The starting design is a nanobody modelled against a DUF4325 domain-containing protein from Aquificales. Its CDR2 runs along a target strand, while CDR3 reaches a neighboring helix.

Target sequence: MKSGVEITKQGIRNDEMQGAAVIKLKELFPELDSLTARETGVIVRKMMEELLEKNVKIILDFEGIELITQGFGDEIVGVFVRKNGVDFVKNKIKVINANNFIRGTLNWVISYSKKMAQSTSSS

Starting nanobody: EVQLVESGGGVVQPGRSLRLSCAASGFTFSGYVMHWVRQAPGKGLEWIGNILSRGIIIYNPSLKSLVTISRDDSTNTLYLQMNSLRAEDTAIYYCAKNRGGSKITTGLSDIDYWGKGTLVTVSS

The predicted pose of the binder on its target:
Amino acid sequence: MKSGVEITKQGIRNDEMQGAAVIKLKELFPELDSLTARETGVIVRKMMEELLEKNVKIILDFEGIELITQGFGDEIVGVFVRKNGVDFVKNKIKVINANNFIRGTLNWVISYSKKMAQSTSSS
Amino acid sequence: EVQLVESGGGVVQPGRSLRLSCAASGFTFSGYVMHWVRQAPGKGLEWIGNILSRGIIIYNPSLKSLVTISRDDSTNTLYLQMNSLRAEDTAIYYCAKNRGGSKITTGLSDIDYWGKGTLVTVSS
Repeated sequence: MKSGVEITKQGIRNDEMQGAAVIKLKELFPELDSLTARETGVIVRKMMEELLEKNVKIILDFEGIELITQGFGDEIVGVFVRKNGVDFVKNKIKVINANNFIRGTLNWVISYSKKMAQSTSSS
Repeated sequence: EVQLVESGGGVVQPGRSLRLSCAASGFTFSGYVMHWVRQAPGKGLEWIGNILSRGIIIYNPSLKSLVTISRDDSTNTLYLQMNSLRAEDTAIYYCAKNRGGSKITTGLSDIDYWGKGTLVTVSS
């Protein structure tokens, strides 16, 4: 038996998954009931990219948001579909508290982006 | 000097809920990432999560369904809401300050100050 030092400062042994982030869109944009500007989507996407790079899964919380545009939706999911594939998005990005309009827009954006990523007709 | 004081611990029955508070002083609270960490008897530290701002909270994935982290920057107070408590949730719960500002981080490696902890015992 050596000096009996108890090592209690060891970090969490969760090296495959570093966390799950909740992004509360209404808290980020408290003046907005709808997310209609692509530039707003770019802000959210950059936060998402940093989290995903650190192996942190994302939960987008739409509580208090009434609608989004296709441009906003493209930035927060469409870009990732084209870059990383649909399976990546399904595994790493979850959506909660979204109404039917928002879910419809996101589903359309995902489907459209999947087709665009597979297309060879554009140069 | 940085001070972090946890409160709200105690003995609770399984299945019940409990809210812990952390009073912060000695630094500009709103400018820093704040963490919750726990340590069960005879075990190592388990990172629960942190909060960068009211709109961005990062959880340990194995605990996210059990806890909610929030903050009130007007009162310099960090909160941990725990629901559906089980015996294995018995632990000392620590509030902790991240050394960096609002930088995205996970785990324990960037923590510079710790509270004294508050004991939660889940027992019938």

Every structure here is computed, and every verdict on binding is a prediction rather than a measurement. Residues are numbered sequentially along each chain, not by an antibody scheme.

Binder residues G55, I57 and Y59 make backbone-to-backbone hydrogen bonds with target K24, V22 and A20, respectively. Between them, binder I56 rests against target L28 and M47, and binder I58 against target G19, A21 and L51. CDR3 contributes I104, while framework residues W47, P61 and K64 meet target I12, G19 and I59. Each design below is compared with its parent sequence, the best so far, and all swaps are in the binder.

The first design, T106V in CDR3, is predicted to weaken binding greatly. The threonine only grazes target V56, and with valine the nanobody cannot be placed reliably. So faint a contact does not explain so large a loss.

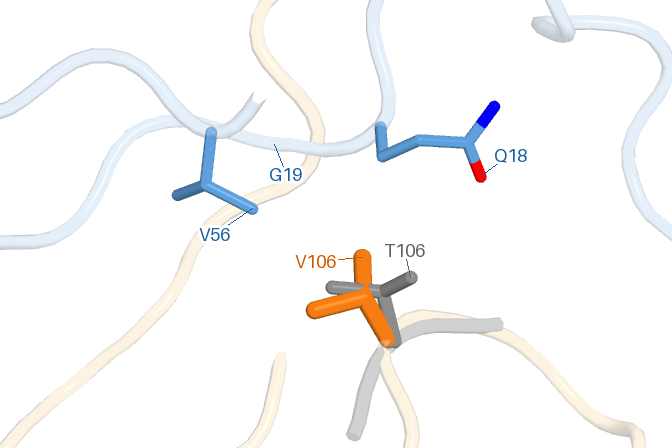
T106V overlaid on the parent pose near target Q18, G19 and V56, with the old side chain gray, the new one orange and target residues blue. In every panel, a dashed line is a polar contact in that particular model; the discussion ignores those that don't recur across predictions.

G55V, in CDR2, is inferior by the score. Glycine bonds to target K24 through its backbone, which valine could also do in principle. The variant's pose is uncertain, leaving the cause open.

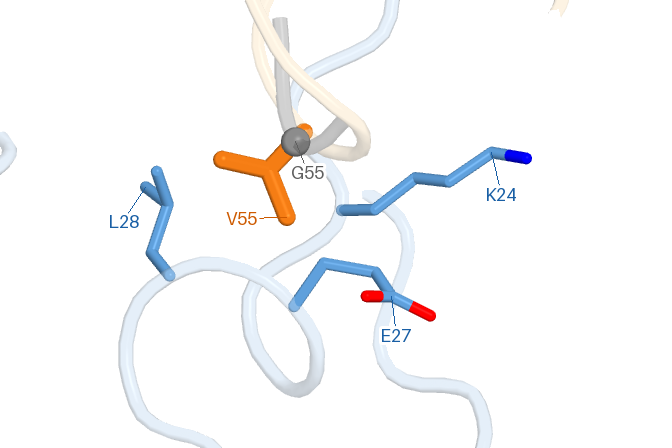
G55V overlaid on the parent pose, with target K24, E27 and L28.

The CDR2 swap Y59V is predicted to destabilize the complex severely. Besides bonding to target A20, tyrosine lies against target V22. The variant has no dependable pose, and a short valine probably cannot replace the ring's broad surface.

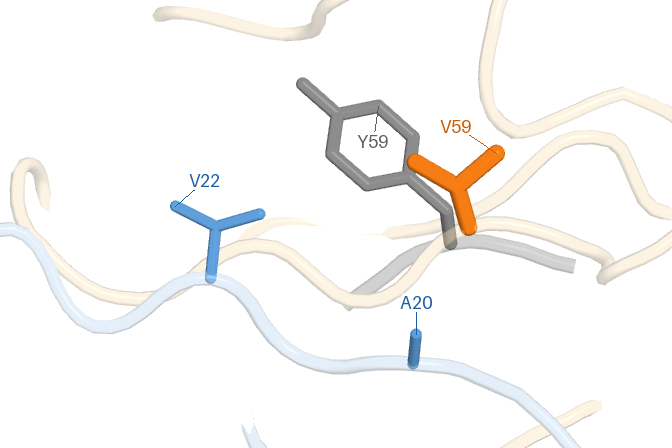
Y59V beside target A20 and V22.

With I57A, also in CDR2, binding is predicted to diminish sharply. Isoleucine pairs with the backbone of target V22 and leans on target K24. Alanine yields no trustworthy placement, suggesting that the strand pairing needs support from side-chain packing.

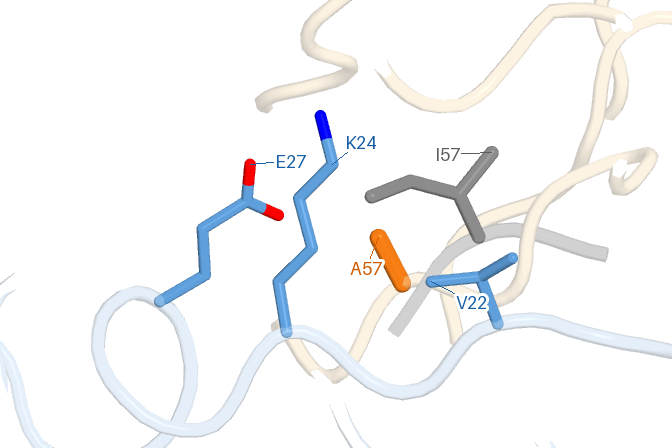
I57A with target V22, K24 and E27.

Next door, I56F is predicted to be strongly deleterious. Isoleucine fits against target L28 and M47, whereas the phenylalanine design has no clear binding mode. Both side chains are hydrophobic, so the ring's size or shape is the likely problem.

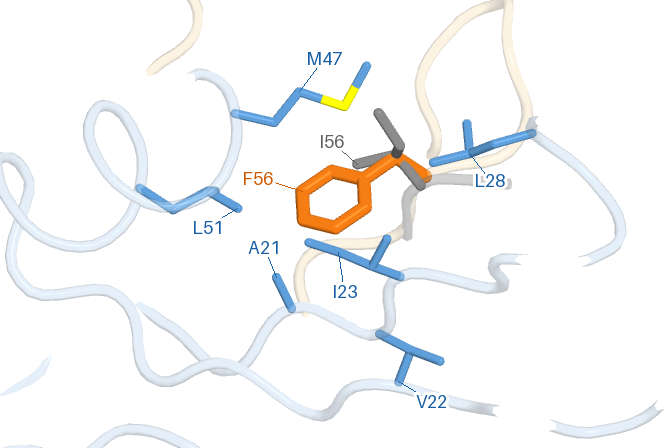
I56F overlaid on the parent pose, with target residues including I23, L28 and M47.

R54K, in CDR2, is predicted to be neutral, and the parent sequence stays. Arginine brushes target K24 and E27, and lysine brushes only E27. Keeping a positive charge at a lightly engaged position plausibly changes little.

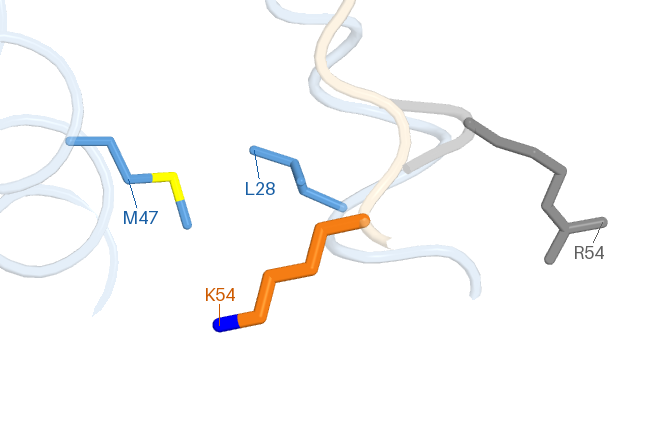
R54K with the parent overlaid on the new pose, showing target L28 and M47.

The design carrying I58M is far inferior by the score. This CDR2 isoleucine touches target G19, A21 and L51, spanning strand and helix. Methionine leaves the pose unresolved, perhaps because its flexible, unbranched chain fills that space less well.

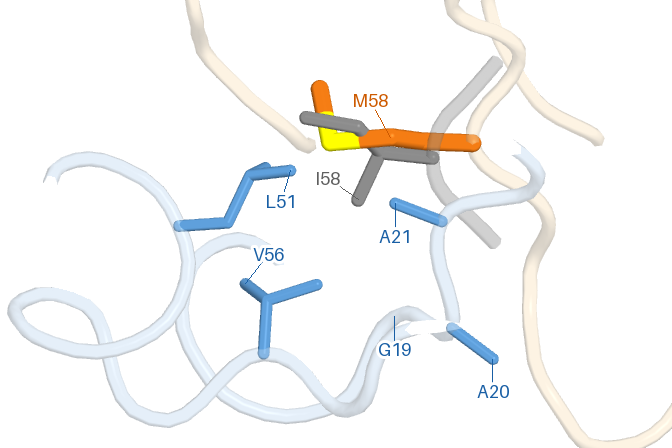
I58M among target G19, A20, A21, L51 and V56.

Together, the CDR3 swaps L108T and S109D are predicted to weaken binding substantially. Neither original residue holds a lasting target contact, and the variant cannot be positioned with confidence. The contacts give no explanation, and neither swap can be blamed alone.

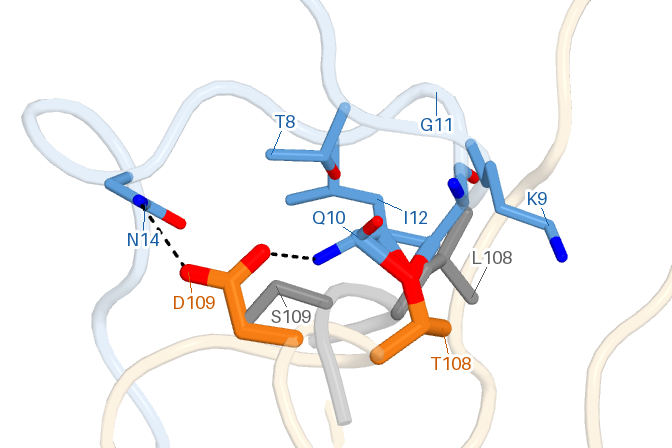
L108T and S109D near target K9, Q10, G11 and I12.

Pairing I104H with L108H in CDR3 is predicted to be highly deleterious. Binder I104 lies against target E50, L51 and K54, while L108 has no consistent partner. No reliable pose emerges with the histidines. Losing aliphatic packing on the helix is a reasonable guess, although the two effects are not separated.

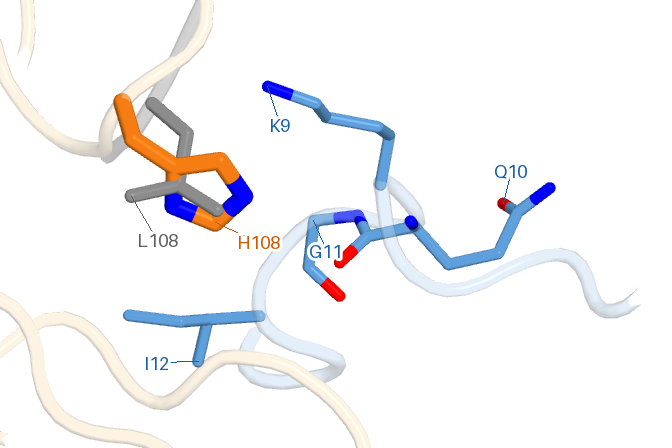
L108H overlaid on the parent pose, with target K9, Q10, G11 and I12.

Back in CDR2, Y59N is predicted to diminish binding greatly. Asparagine is small and polar, and the design has no settled placement. As with valine, the missing ring against target V22 may be responsible.

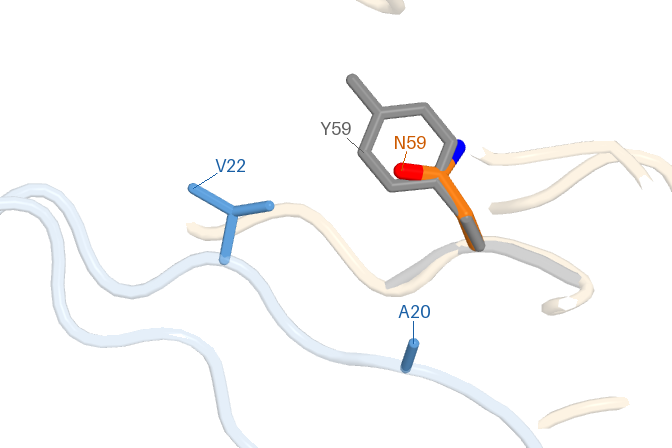
Y59N overlaid on the parent pose beside target A20 and V22.

L108I is predicted to strengthen binding, and it joins the parent sequence. Where leucine has no persistent contact, isoleucine meets target G11. Moving the branch closer to the backbone may help this CDR3 side chain fit against the glycine while staying hydrophobic.

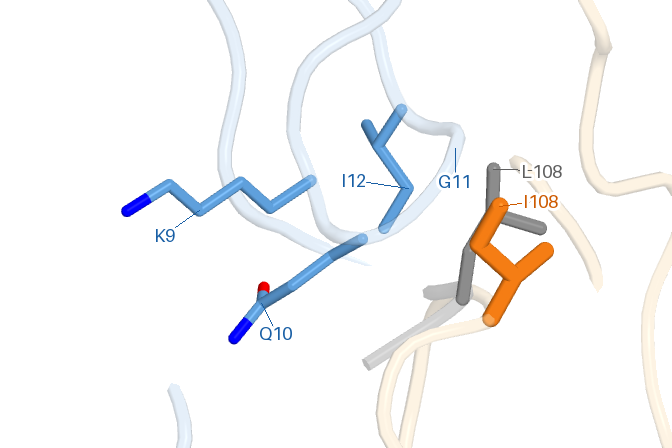
L108I near target K9, Q10, G11 and I12.

On this new parent, T106V is predicted to destabilize the complex greatly. The threonine's glancing contact with target V56 again gives way to an uncertain pose, so I108 does not make the swap tolerable.

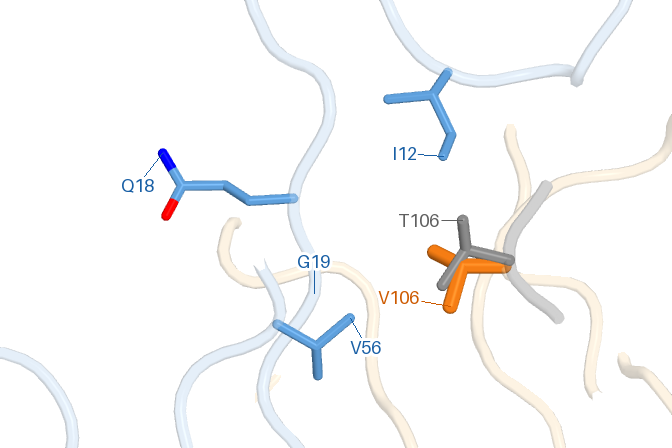
T106V overlaid on the parent pose, with target I12, Q18, G19 and V56.

Combining G55V and T106V is predicted to boost binding, and both are carried forward. Binder V55 keeps the backbone bond to target K24 and adds packing against target E27 and L28. Binder V106 now sits against target M17 and Q18. The pose shifts, and binder I56 loses target L28 while binder I58 loses target L51.

Each swap alone is predicted to be deleterious, although G55V was tried singly only before L108I. The valines may jointly support a shifted pose that neither sustains alone, a reminder that the effects of swaps need not add up.

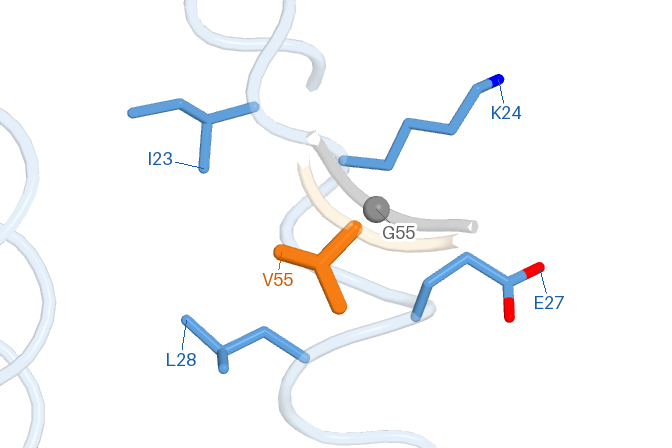
G55V with target I23, K24, E27 and L28.

S102L, in CDR3, is superior by the score and enters the parent sequence. Neither serine nor leucine engages the target consistently, so direct contacts do not account for the gain.

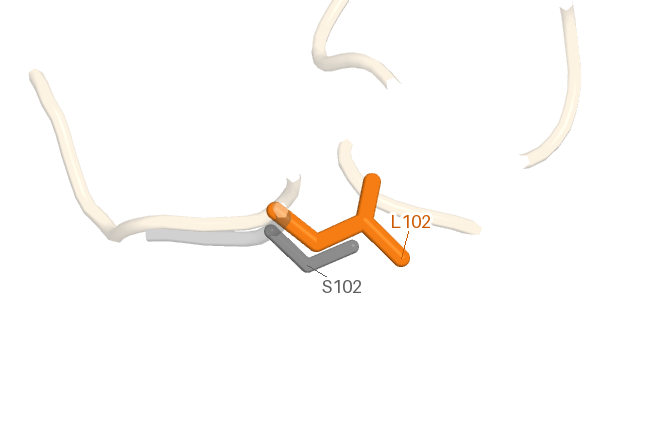
S102L, with no target residue near enough to draw.

The reversal V55G is predicted to weaken binding drastically. It removes the side chain that meets target E27 and L28, and the pose becomes unreliable. This isolates V55 as important here and fits the idea that V106 depends on it.

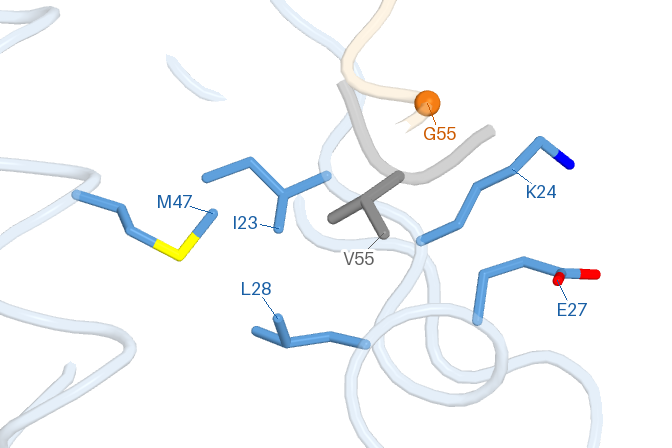
V55G overlaid on the parent pose, with target residues including K24, E27 and L28.

Y59R is far inferior by the score. Arginine preserves the backbone bond with target A20 but loses the packing on target V22. Taken with valine and asparagine, this suggests that the tyrosine side chain matters beyond the strand pairing.

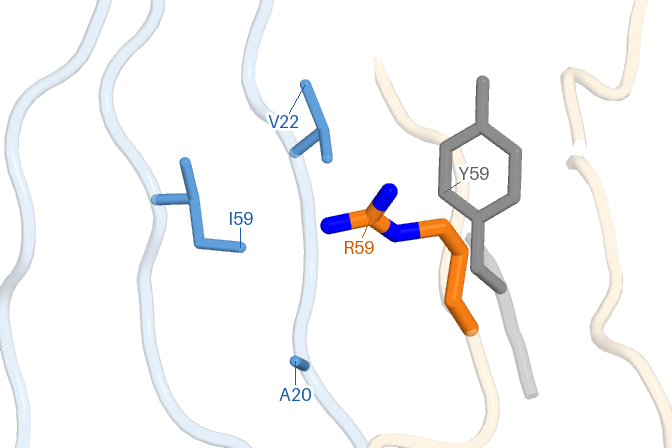
Y59R with target A20, V22 and I59.

The best design overall carries G55V, S102L, T106V and L108I. It is far superior to the start by the score, and its interface is modelled with confidence.

Final nanobody: EVQLVESGGGVVQPGRSLRLSCAASGFTFSGYVMHWVRQAPGKGLEWIGNILSRVIIIYNPSLKSLVTISRDDSTNTLYLQMNSLRAEDTAIYYCAKNRGGLKITVGISDIDYWGKGTLVTVSS

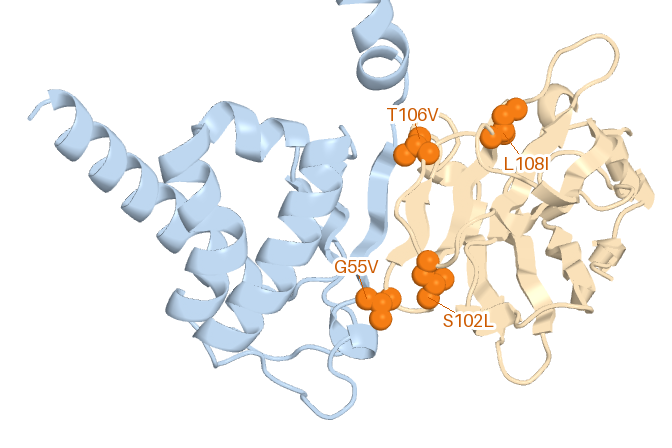
The final complex, with the target pale blue, the binder pale orange and side chains that differ from the start as orange spheres.

Against this target, the predictions favor a CDR2 whose backbone at positions 55, 57 and 59 pairs with target K24, V22 and A20, supported by closely fitting side chains. They favor isoleucine at binder 56 against target M47, at 57 against target K24 and at 58 against target G19 and A21, with tyrosine at 59 over target V22. Binder R54 forms a salt bridge with target E27 in the final model, though lysine is predicted to serve about equally in the starting design.

In CDR3, the predictions favor I104 against target E50, L51 and K54, and V106 against target M17 provided that binder V55 is there to meet target E27 and L28. They also prefer binder L102 and I108, although neither is a main contact in the final model. They disfavor replacing Y59, trimming I57, putting phenylalanine at 56 or methionine at 58, making the paired polar swaps tried in CDR3, and installing either V55 or V106 without the other.